Biochemist: The target is the Methylococcus UPF0250 protein GNH96_02860: MSLDELLDFPCEFPIKVFGSAEGGFAASVEAAVRLAAPELEEVSVTVRASGGGRFVAVTVTITASSQAQIEAIYGRIGTLPGVLMVL
The starting minibinder is: QNAIKELMKLVRKEIKSNKKELKKAKSKGGKSKSFRKYLEFQIKKMQEFLKELLKAFKALKKGKGGEEEEEEEEEEEELELN

Backbone model:
């Protein structure tokens, strides 16, 4: 399923990343987003840690402008150490 | 095996968060259709991820006892009520 068929751009787009709770993981995710899409102005980041502290869920909410932008972001996040799932 | 349960609990909390966001978006009518569609897509993918994690947990549990099932079921019931 193509994101162009699902989404009407521009749109609010919440990216979720599950990963290991290594120091700076959330900052690495935000950096990956901004590097992949330097045209972004506002990026909202929230973090939820697992009860035992081993994992985090990072939600980065952007205003996405195209499917290509989203794909570039996912591609760069996918290269980070500790990533378990990107949605 | 405790790590897998820990991750499953985190994923369940994120599912609940998406469901809460969908409720807000529908009641206000202000969030875009795209935002709502993607939140629903994310819920579906997270539920699939939970199924994979449960399979991995059961595979490890076959080599050890199953003491942790009761705790997981109790939390799942509480989360579903919210």
């Amino acid at each position: 399923m193509s994101l162009d068929e699902l989404l009407d751009f521009p749109c609010e787009f919440p990216i979720k990343v599950f990963g290991s709770a290594e120091g700076g993981f959330a900052a690495s995710v935000e950096a990956a987003v901004r590097l992949a899409a330097p045209e972004l102005e506002e990026v909202s980041v929230t973090v939820r840690a697992s009860g035992g502290g081993r994992f985090v869920a990072v939600t980065v909410t952007i205003t996405a402008s195209s499917q290509a932008q989203i794909e570039a972001i996912y591609g760069r996040i996918g290269t980070l150490p500790g990533v378990l799932m990107v949605l | 095996q405790n790590a897998i349960k820990e991750l499953m609990k985190l994923v369940r909390k994120e599912i609940k968060s998406n469901k809460k966001e969908l409720k807000k978006a529908k009641s206000k009518g202000g969030k875009s259709k795209s935002f709502r569609k993607y939140l629903e897509f994310q819920i579906k993918k997270m539920q699939e991820f939970l199924k994979e994690l449960l399979k991995a947990f059961k595979a490890l549990k076959k080599g050890k006892g199953g003491e942790e099932e009761e705790e997981e079921e109790e939390e799942e019931e509480e989360l579903e009520l919210n």
How does it sit?

Structural biologist: Its first helix lies across the target's sheet, around Phe18 and Phe55, reaching the Ser50 to Arg54 loop. Its second runs past the target's Pro14 and terminal Leu87. All structures and effects here are computed predictions, not measurements. Each mutant is compared with the template, the best design so far.

Biochemist: Take E6S, L7W and L10D, in the first helix. Glu6 hydrogen-bonds to the target's Ser50 loop, Leu7 touches target Phe55 and Leu84, and Leu10 nestles among target Phe18, Phe55 and Ala57. What happens to the bound state?

Structural biologist: It is predicted to be greatly destabilised, with no reliable pose. Burying aspartate in a greasy site is a plausible cause, though the edits cannot be separated.

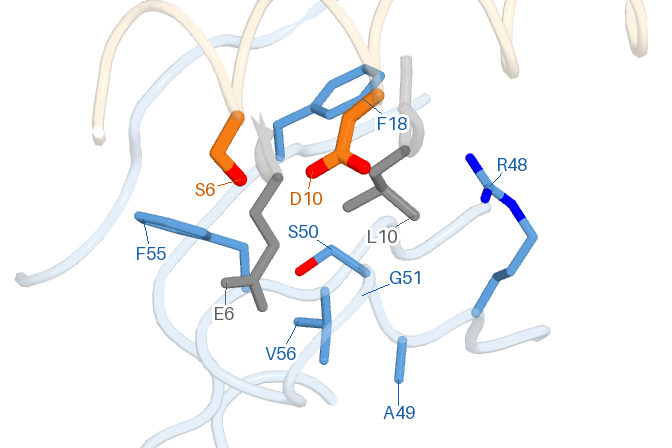
L10D and E6S near target Phe18, Ser50 and Phe55, with old side chains gray, new ones orange and target residues blue. Here and below, any dashes link polar atoms that lie close in one sampled model; a bond that most other predictions lack is treated as absent in the text.

Biochemist: Consider N2L, F35A and F49A. Asn2 grazes target Arg54. In the second helix, Phe35 covers target Glu12 and Pro14, and Phe49 meets target Met85. Briefly, the expected effect?

Structural biologist: Diminished binding. Leu2 and Ala49 keep similar contacts, but Ala35 leaves Pro14, so lost nonpolar cover may contribute.

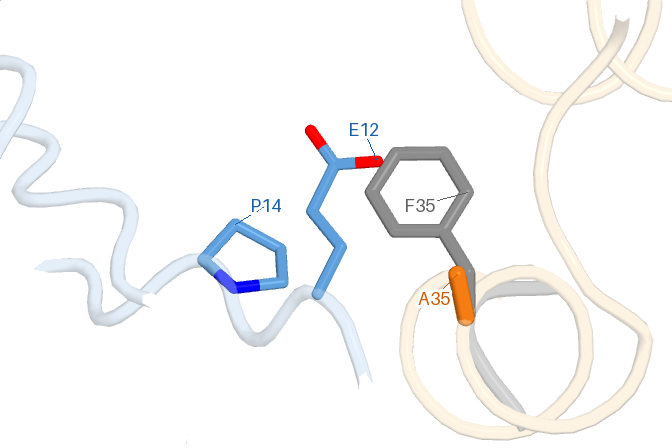
F35A beside target Glu12 and Pro14.

Biochemist: Glu6 also pairs with target Arg54, Glu14 with target Lys16 and Arg48, and Lys31 with target Glu12. What do E6Q, E14K and K31R do to the complex's strength?

Structural biologist: They weaken it sharply in the prediction, leaving its placement uncertain. Lys14 would probably be repelled by the positive residues that glutamate attracts.

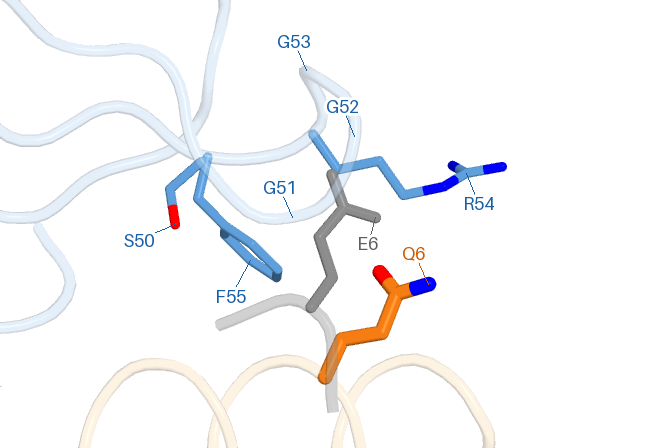
E6Q at the target's Ser50 to Phe55 segment.

Biochemist: Ala3 rests on target Arg54 and Phe55, Leu7 on target Phe55 and Leu84, and Phe35 on target Pro14. Is binding gained or reduced with A3R, L7K and F35V?

Structural biologist: Reduced, as modelled. Arg3 approaches the like-charged Arg54, Lys7 brings charge to a hydrophobic patch, and Val35 loses Pro14. Each could cost something.

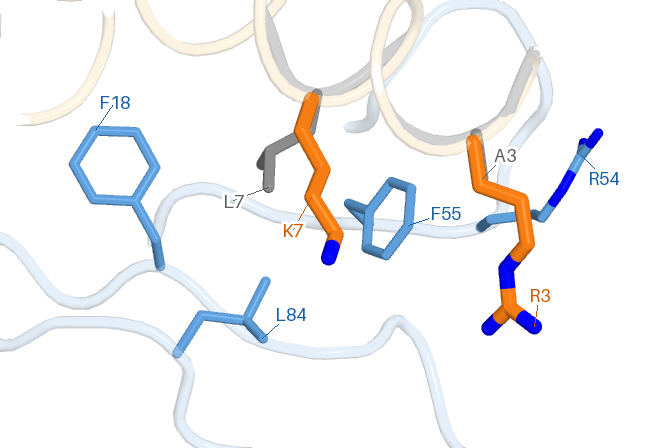
A3R and L7K near target Arg54, Phe55 and Leu84.

Biochemist: Leu7, Leu10 and Glu14 line up along the target's sheet, from Phe55 to Lys16. Would L7Y, L10S and E14Y be a step backward?

Structural biologist: Yes, predicted binding worsens greatly, and no dependable pose emerges. Serine presumably underfills the Leu10 site, while Tyr14 cannot form salt bridges.

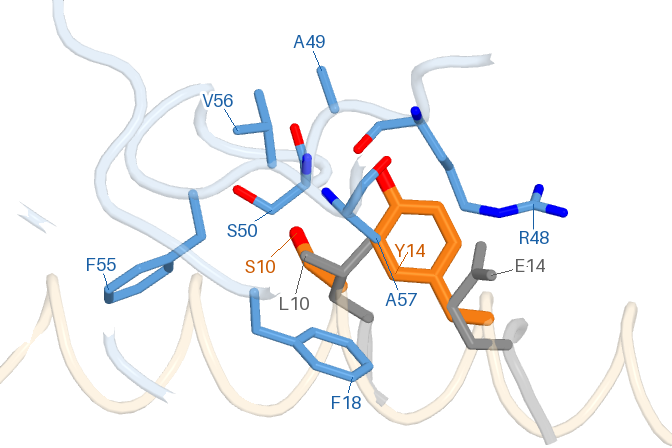
L10S and E14Y laid onto the template's pose, near target Phe18, Arg48 and Phe55.

Biochemist: Asn18 hydrogen-bonds to target Lys16. Phe35 and Tyr38 flank target Pro14, with Tyr38 also bonding to target Tyr74 and Leu87. True or false: N18D, F35Y and Y38N change binding very little.

Structural biologist: True, by prediction. Asp18 forms a salt bridge with Lys16, Tyr35 preserves the ring's contacts, and Asn38 still touches Pro14 without those hydrogen bonds. Gains and losses may cancel.

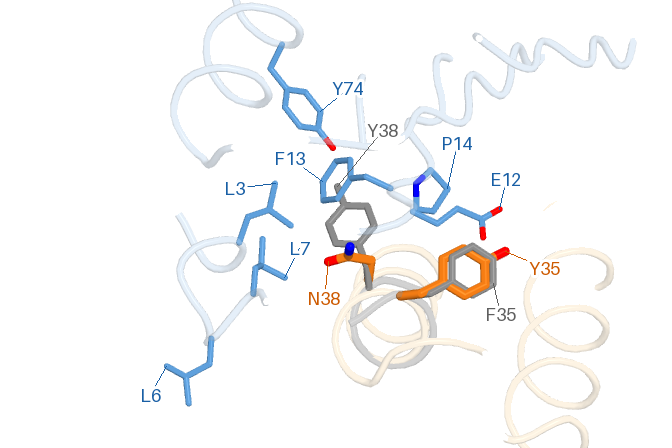
Y38N and F35Y around target Glu12, Phe13, Pro14 and Tyr74.

Biochemist: Now E6R, E14Y and K37R. Both glutamates pair with basic target residues, and Lys37 touches target Leu6. How does the bound state respond?

Structural biologist: It is strongly destabilised in the model, with no trustworthy placement. Removing both acids and putting arginine near target Arg54 probably spoils the charge match.

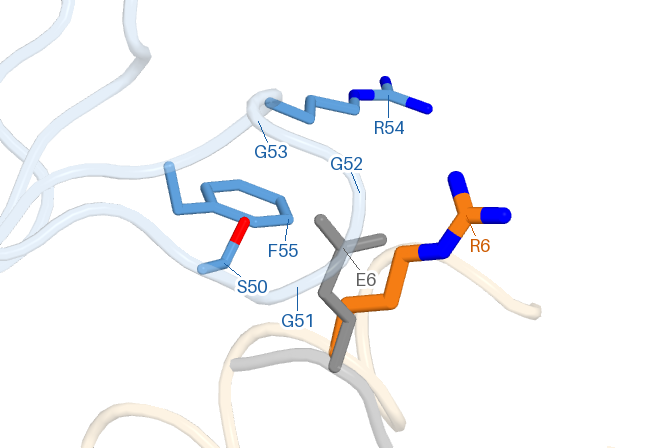
E6R beside target Ser50, Arg54 and Phe55.

Biochemist: Asn2 skims target Arg54, Phe35 covers target Pro14, and Gln42 hydrogen-bonds to the backbone of target Pro14 and Leu87. In short, what is expected of N2D, F35Q and Q42M?

Structural biologist: Weaker binding. Asp2 remains peripheral. Gln35 trades packing for a bond to target Glu12's backbone, while Met42 only rests on Pro14. Losing the Gln42 amide may matter, since methionine cannot replace its hydrogen bonds.

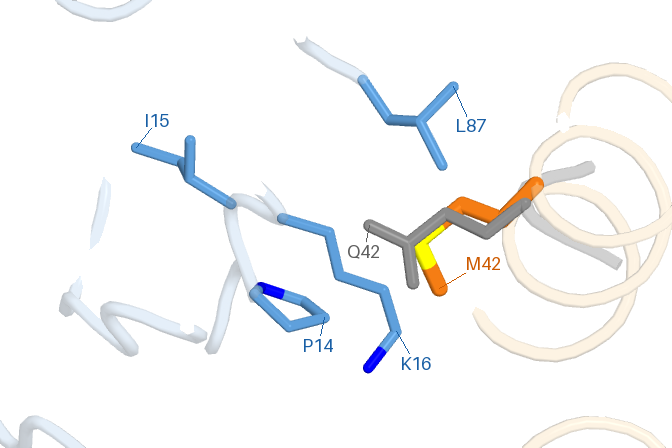
Q42M among target Pro14, Lys16 and Leu87.

Biochemist: E6D, L7V and E14D shorten the side chains meeting the target's Ser50 loop, Phe55 and Lys16, respectively. What does that do to the complex?

Structural biologist: It is predicted to be much weaker. Asp6 bonds to target Ser50, Gly51 and Gly52 but loses Arg54. Val7 keeps its partners, and Asp14 keeps its salt bridges but leaves target Ala57. Looser packing is possible, though the contacts hardly explain so large a drop.

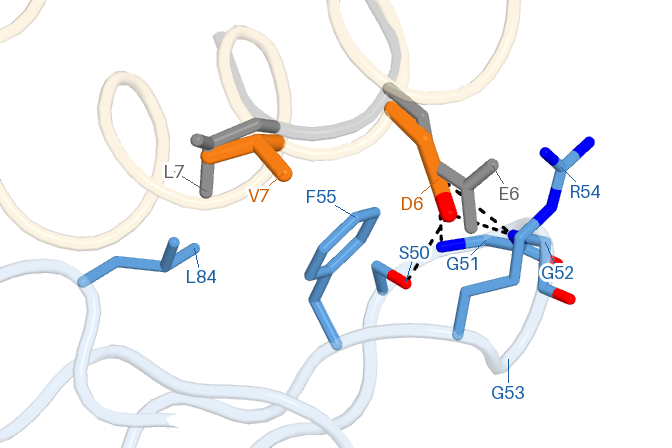
E6D and L7V near target Ser50, Phe55 and Leu84.

Biochemist: Ala3 lies on target Arg54 and Phe55, Glu6 grips the adjoining loop, and Ser34 meets target Leu7, Asp8 and Cys11. With A3P, E6D and S34D, is binding gained or reduced?

Structural biologist: Gained, in the prediction, so this becomes the template. Pro3 keeps alanine's partners, Asp6 again bonds to Ser50, Gly51 and Gly52, and binder Leu39 reaches target Pro14. Asp34 bonds to Asp8's backbone despite their like charges. Proline may steady the helix's start. Aspartate's presence here suggests the previous mutant suffered from L7V or E14D.

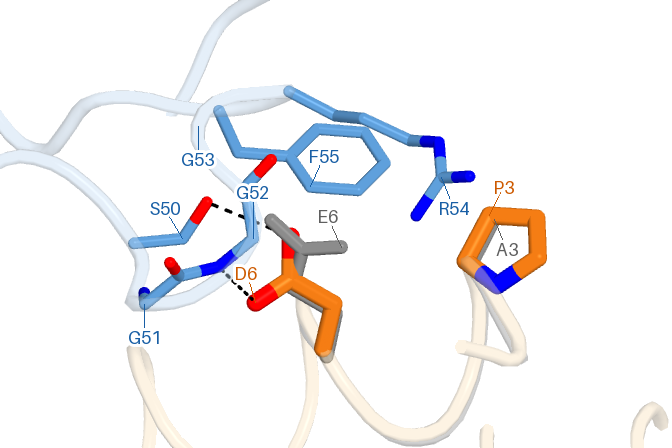
E6D and A3P against the target's Ser50 to Phe55 segment.

Biochemist: In this template, Leu7 touches target Phe55, Glu14 pairs with target Lys16 and Arg48, and Lys37 with target Asp4. Would L7K, E14K and K37R be a setback?

Structural biologist: Yes, a large predicted one, without a credible pose. Lysine seems ill suited to both the aromatic patch and the basic one.

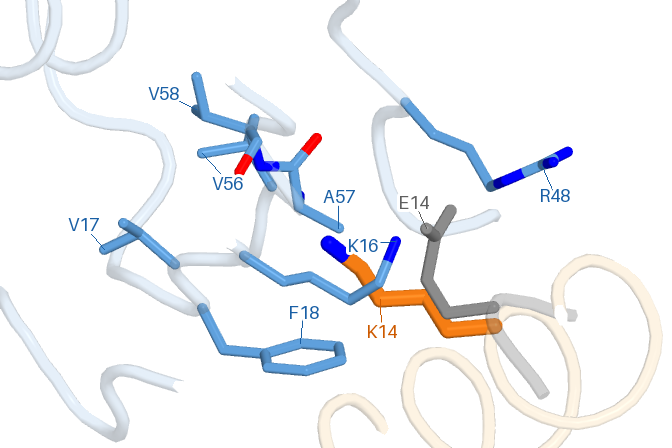
E14K laid onto the template's pose, near target Lys16, Phe18 and Arg48.

Biochemist: Phe41 brushes target Met1, Lys45 rests on target Leu87, and Glu68, in the tail, has no lasting contact. True or false: F41Y, K45E and E68S make little difference.

Structural biologist: False; predicted binding improves, and all three enter the template. Their contacts scarcely change, although binder Tyr38 now touches target Leu3. The reason is unclear.

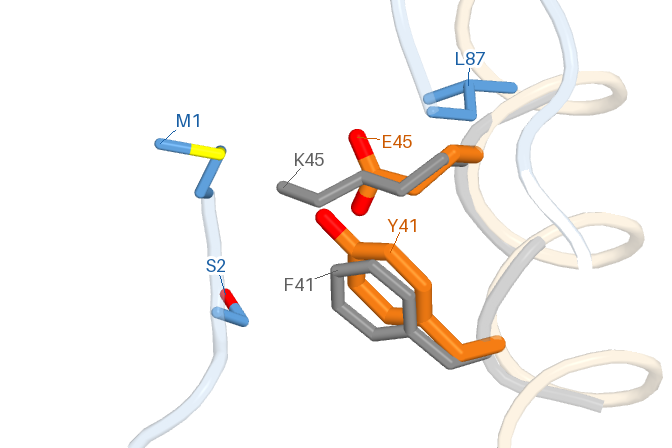
F41Y and K45E near target Met1, Ser2 and Leu87.

Biochemist: Leu7 contacts target Phe55 and Leu84, Lys13 target Arg48, and Glu45 target Leu87. How do L7V, K13E and E45L affect the bound state?

Structural biologist: The model destabilises it severely. Each keeps its partners, but binder Leu39 leaves target Pro14 and Gln42 stops packing against Leu87. Valine may be too short, as both mutants carrying it fare badly, but it is never tested alone.

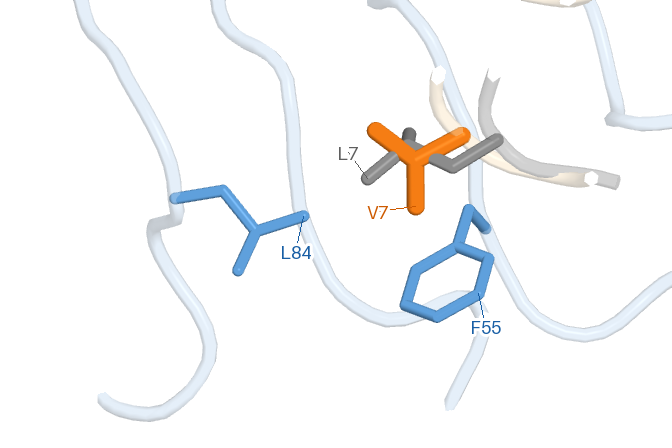
L7V beside target Phe55 and Leu84.

Biochemist: Asp6 bonds to the target's Ser50 loop, Phe35 covers target Pro14, and Phe49 meets target Met85. Your short forecast for D6P, F35M and F49E?

Structural biologist: Greatly diminished binding. Met35 and Glu49 retain their neighbours, but Pro6 touches only target Phe55. The missing loop hydrogen bonds are a likely cost.

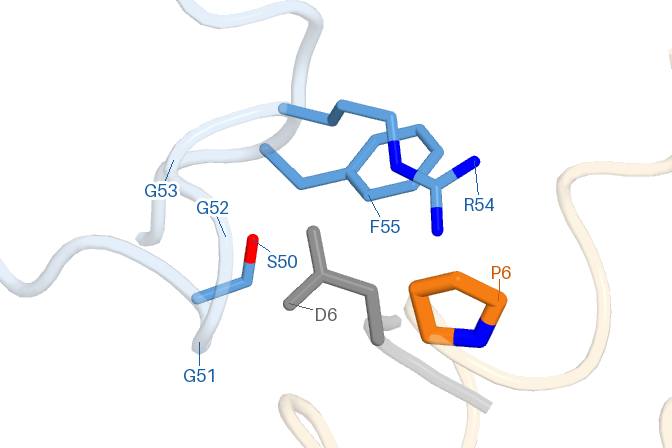
D6P at the target's Ser50 to Phe55 segment.

Biochemist: Tyr38 touches target Leu3, Phe13 and Pro14, Tyr41 grazes target Met1, and Phe49 meets target Met85. What do Y38F, Y41L and F49V do to the complex's strength?

Structural biologist: Nothing notable is predicted. Phe38 retains Phe13 and Pro14, Leu41 loses touch, and Val49 still reaches Met85. These positions appear fairly tolerant.

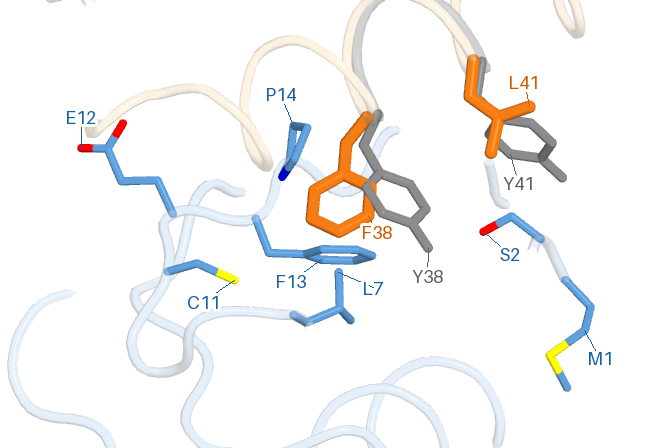
Y38F and Y41L near target Met1, Leu7, Phe13 and Pro14.

Biochemist: Asp6 holds the target's Ser50 loop, Glu14 its Lys16 and Arg48, and Asp34 its Leu7 and Asp8. Do D6E, E14R and D34Y gain binding or reduce it?

Structural biologist: They reduce it heavily in the prediction, and the pose is unresolved. The starting design accommodates Glu6, so I suspect the charge reversal at 14, without excluding Tyr34.

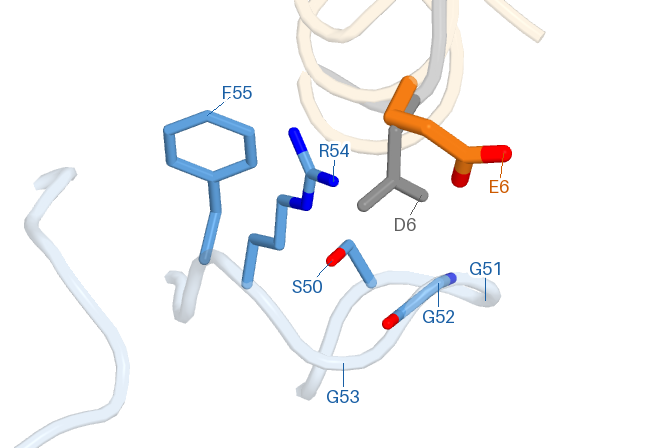
D6E laid onto the template's pose, beside target Ser50 to Phe55.

Biochemist: Gln1 bonds to target Gly52's backbone, Leu10 sits between target Phe18 and Phe55, and Tyr41 skims target Met1. Are Q1Y, L10R and Y41R a step backward?

Structural biologist: Yes, modelled binding is far worse, with no convincing pose. Arg10 would probably crowd a nonpolar site bordered by target Arg48.

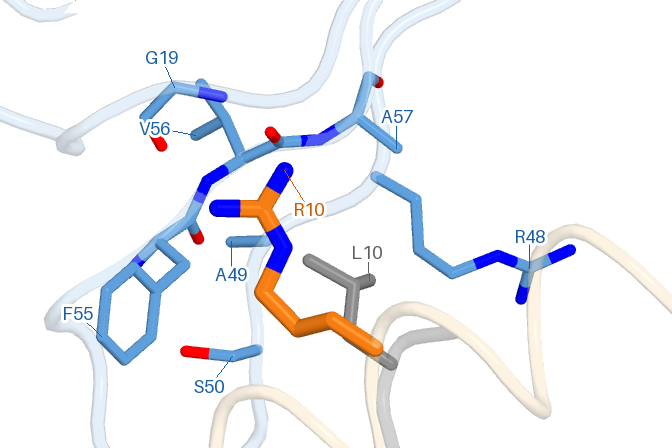
L10R laid onto the template's pose, near target Arg48, Phe55 and Ala57.

Biochemist: Lys13 lies against target Arg48, Gly30 has no persistent contact, and Tyr38 touches target Leu3, Phe13 and Pro14. True or false: K13A, G30K and Y38Q leave binding much the same.

Structural biologist: False; it is predicted to improve, making this the template. Ala13 still touches Arg48, Lys30 stays off the target, and Gln38 keeps Phe13 and Pro14 while hydrogen-bonding to target Tyr74. That bond, relief of repulsion from Arg48, or a steadier helix without glycine could each help.

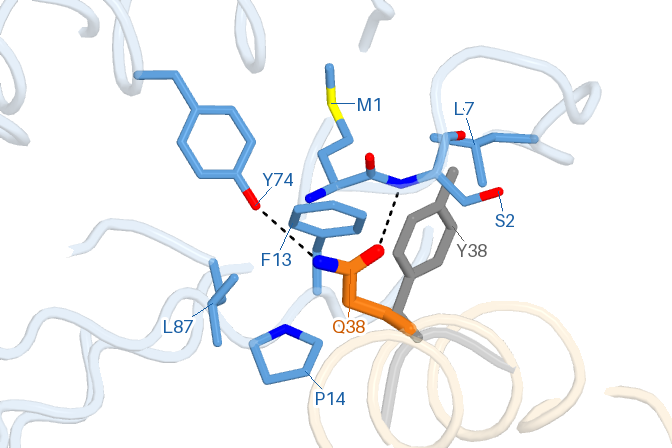
Y38Q near target Phe13, Pro14 and Tyr74.

Biochemist: Which design is best overall?

Structural biologist: That one, combining A3P, E6D, K13A, G30K, S34D, Y38Q, F41Y, K45E and E68S. It is predicted to bind far better than the start, with a confidently modelled interface: QNPIKDLMKLVRAEIKSNKKELKKAKSKGKKSKDFRKQLEYQIKEMQEFLKELLKAFKALKKGKGGESEEEEEEEEEELELN

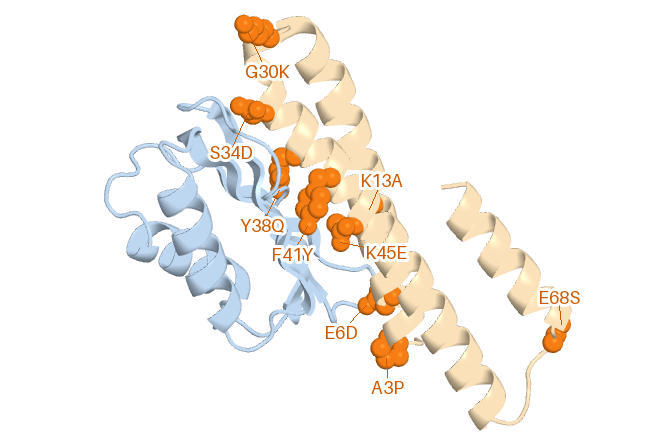
The final complex, with the target pale blue, the binder pale orange and changed side chains as orange spheres.

Biochemist: What does this target want from a binder?

Structural biologist: With the caveat that edits always come in groups, the predictions favor binder Leu7 and Leu10 on the hydrophobic sheet around target Phe55, and Glu14 between target Lys16 and Arg48. Position 6 suits an acid, aspartate in the best design, that hydrogen-bonds to the target's Ser50 loop.

On the second helix, they favor an aromatic at 35 over target Pro14 and Gln42 bonding to the target's backbone. Position 38 is more forgiving, with glutamine able to reach target Tyr74. Avoid shrinking or charging the two leucines, losing the loop hydrogen bonds, or placing positive charge against the target's Lys16, Arg48 and Arg54.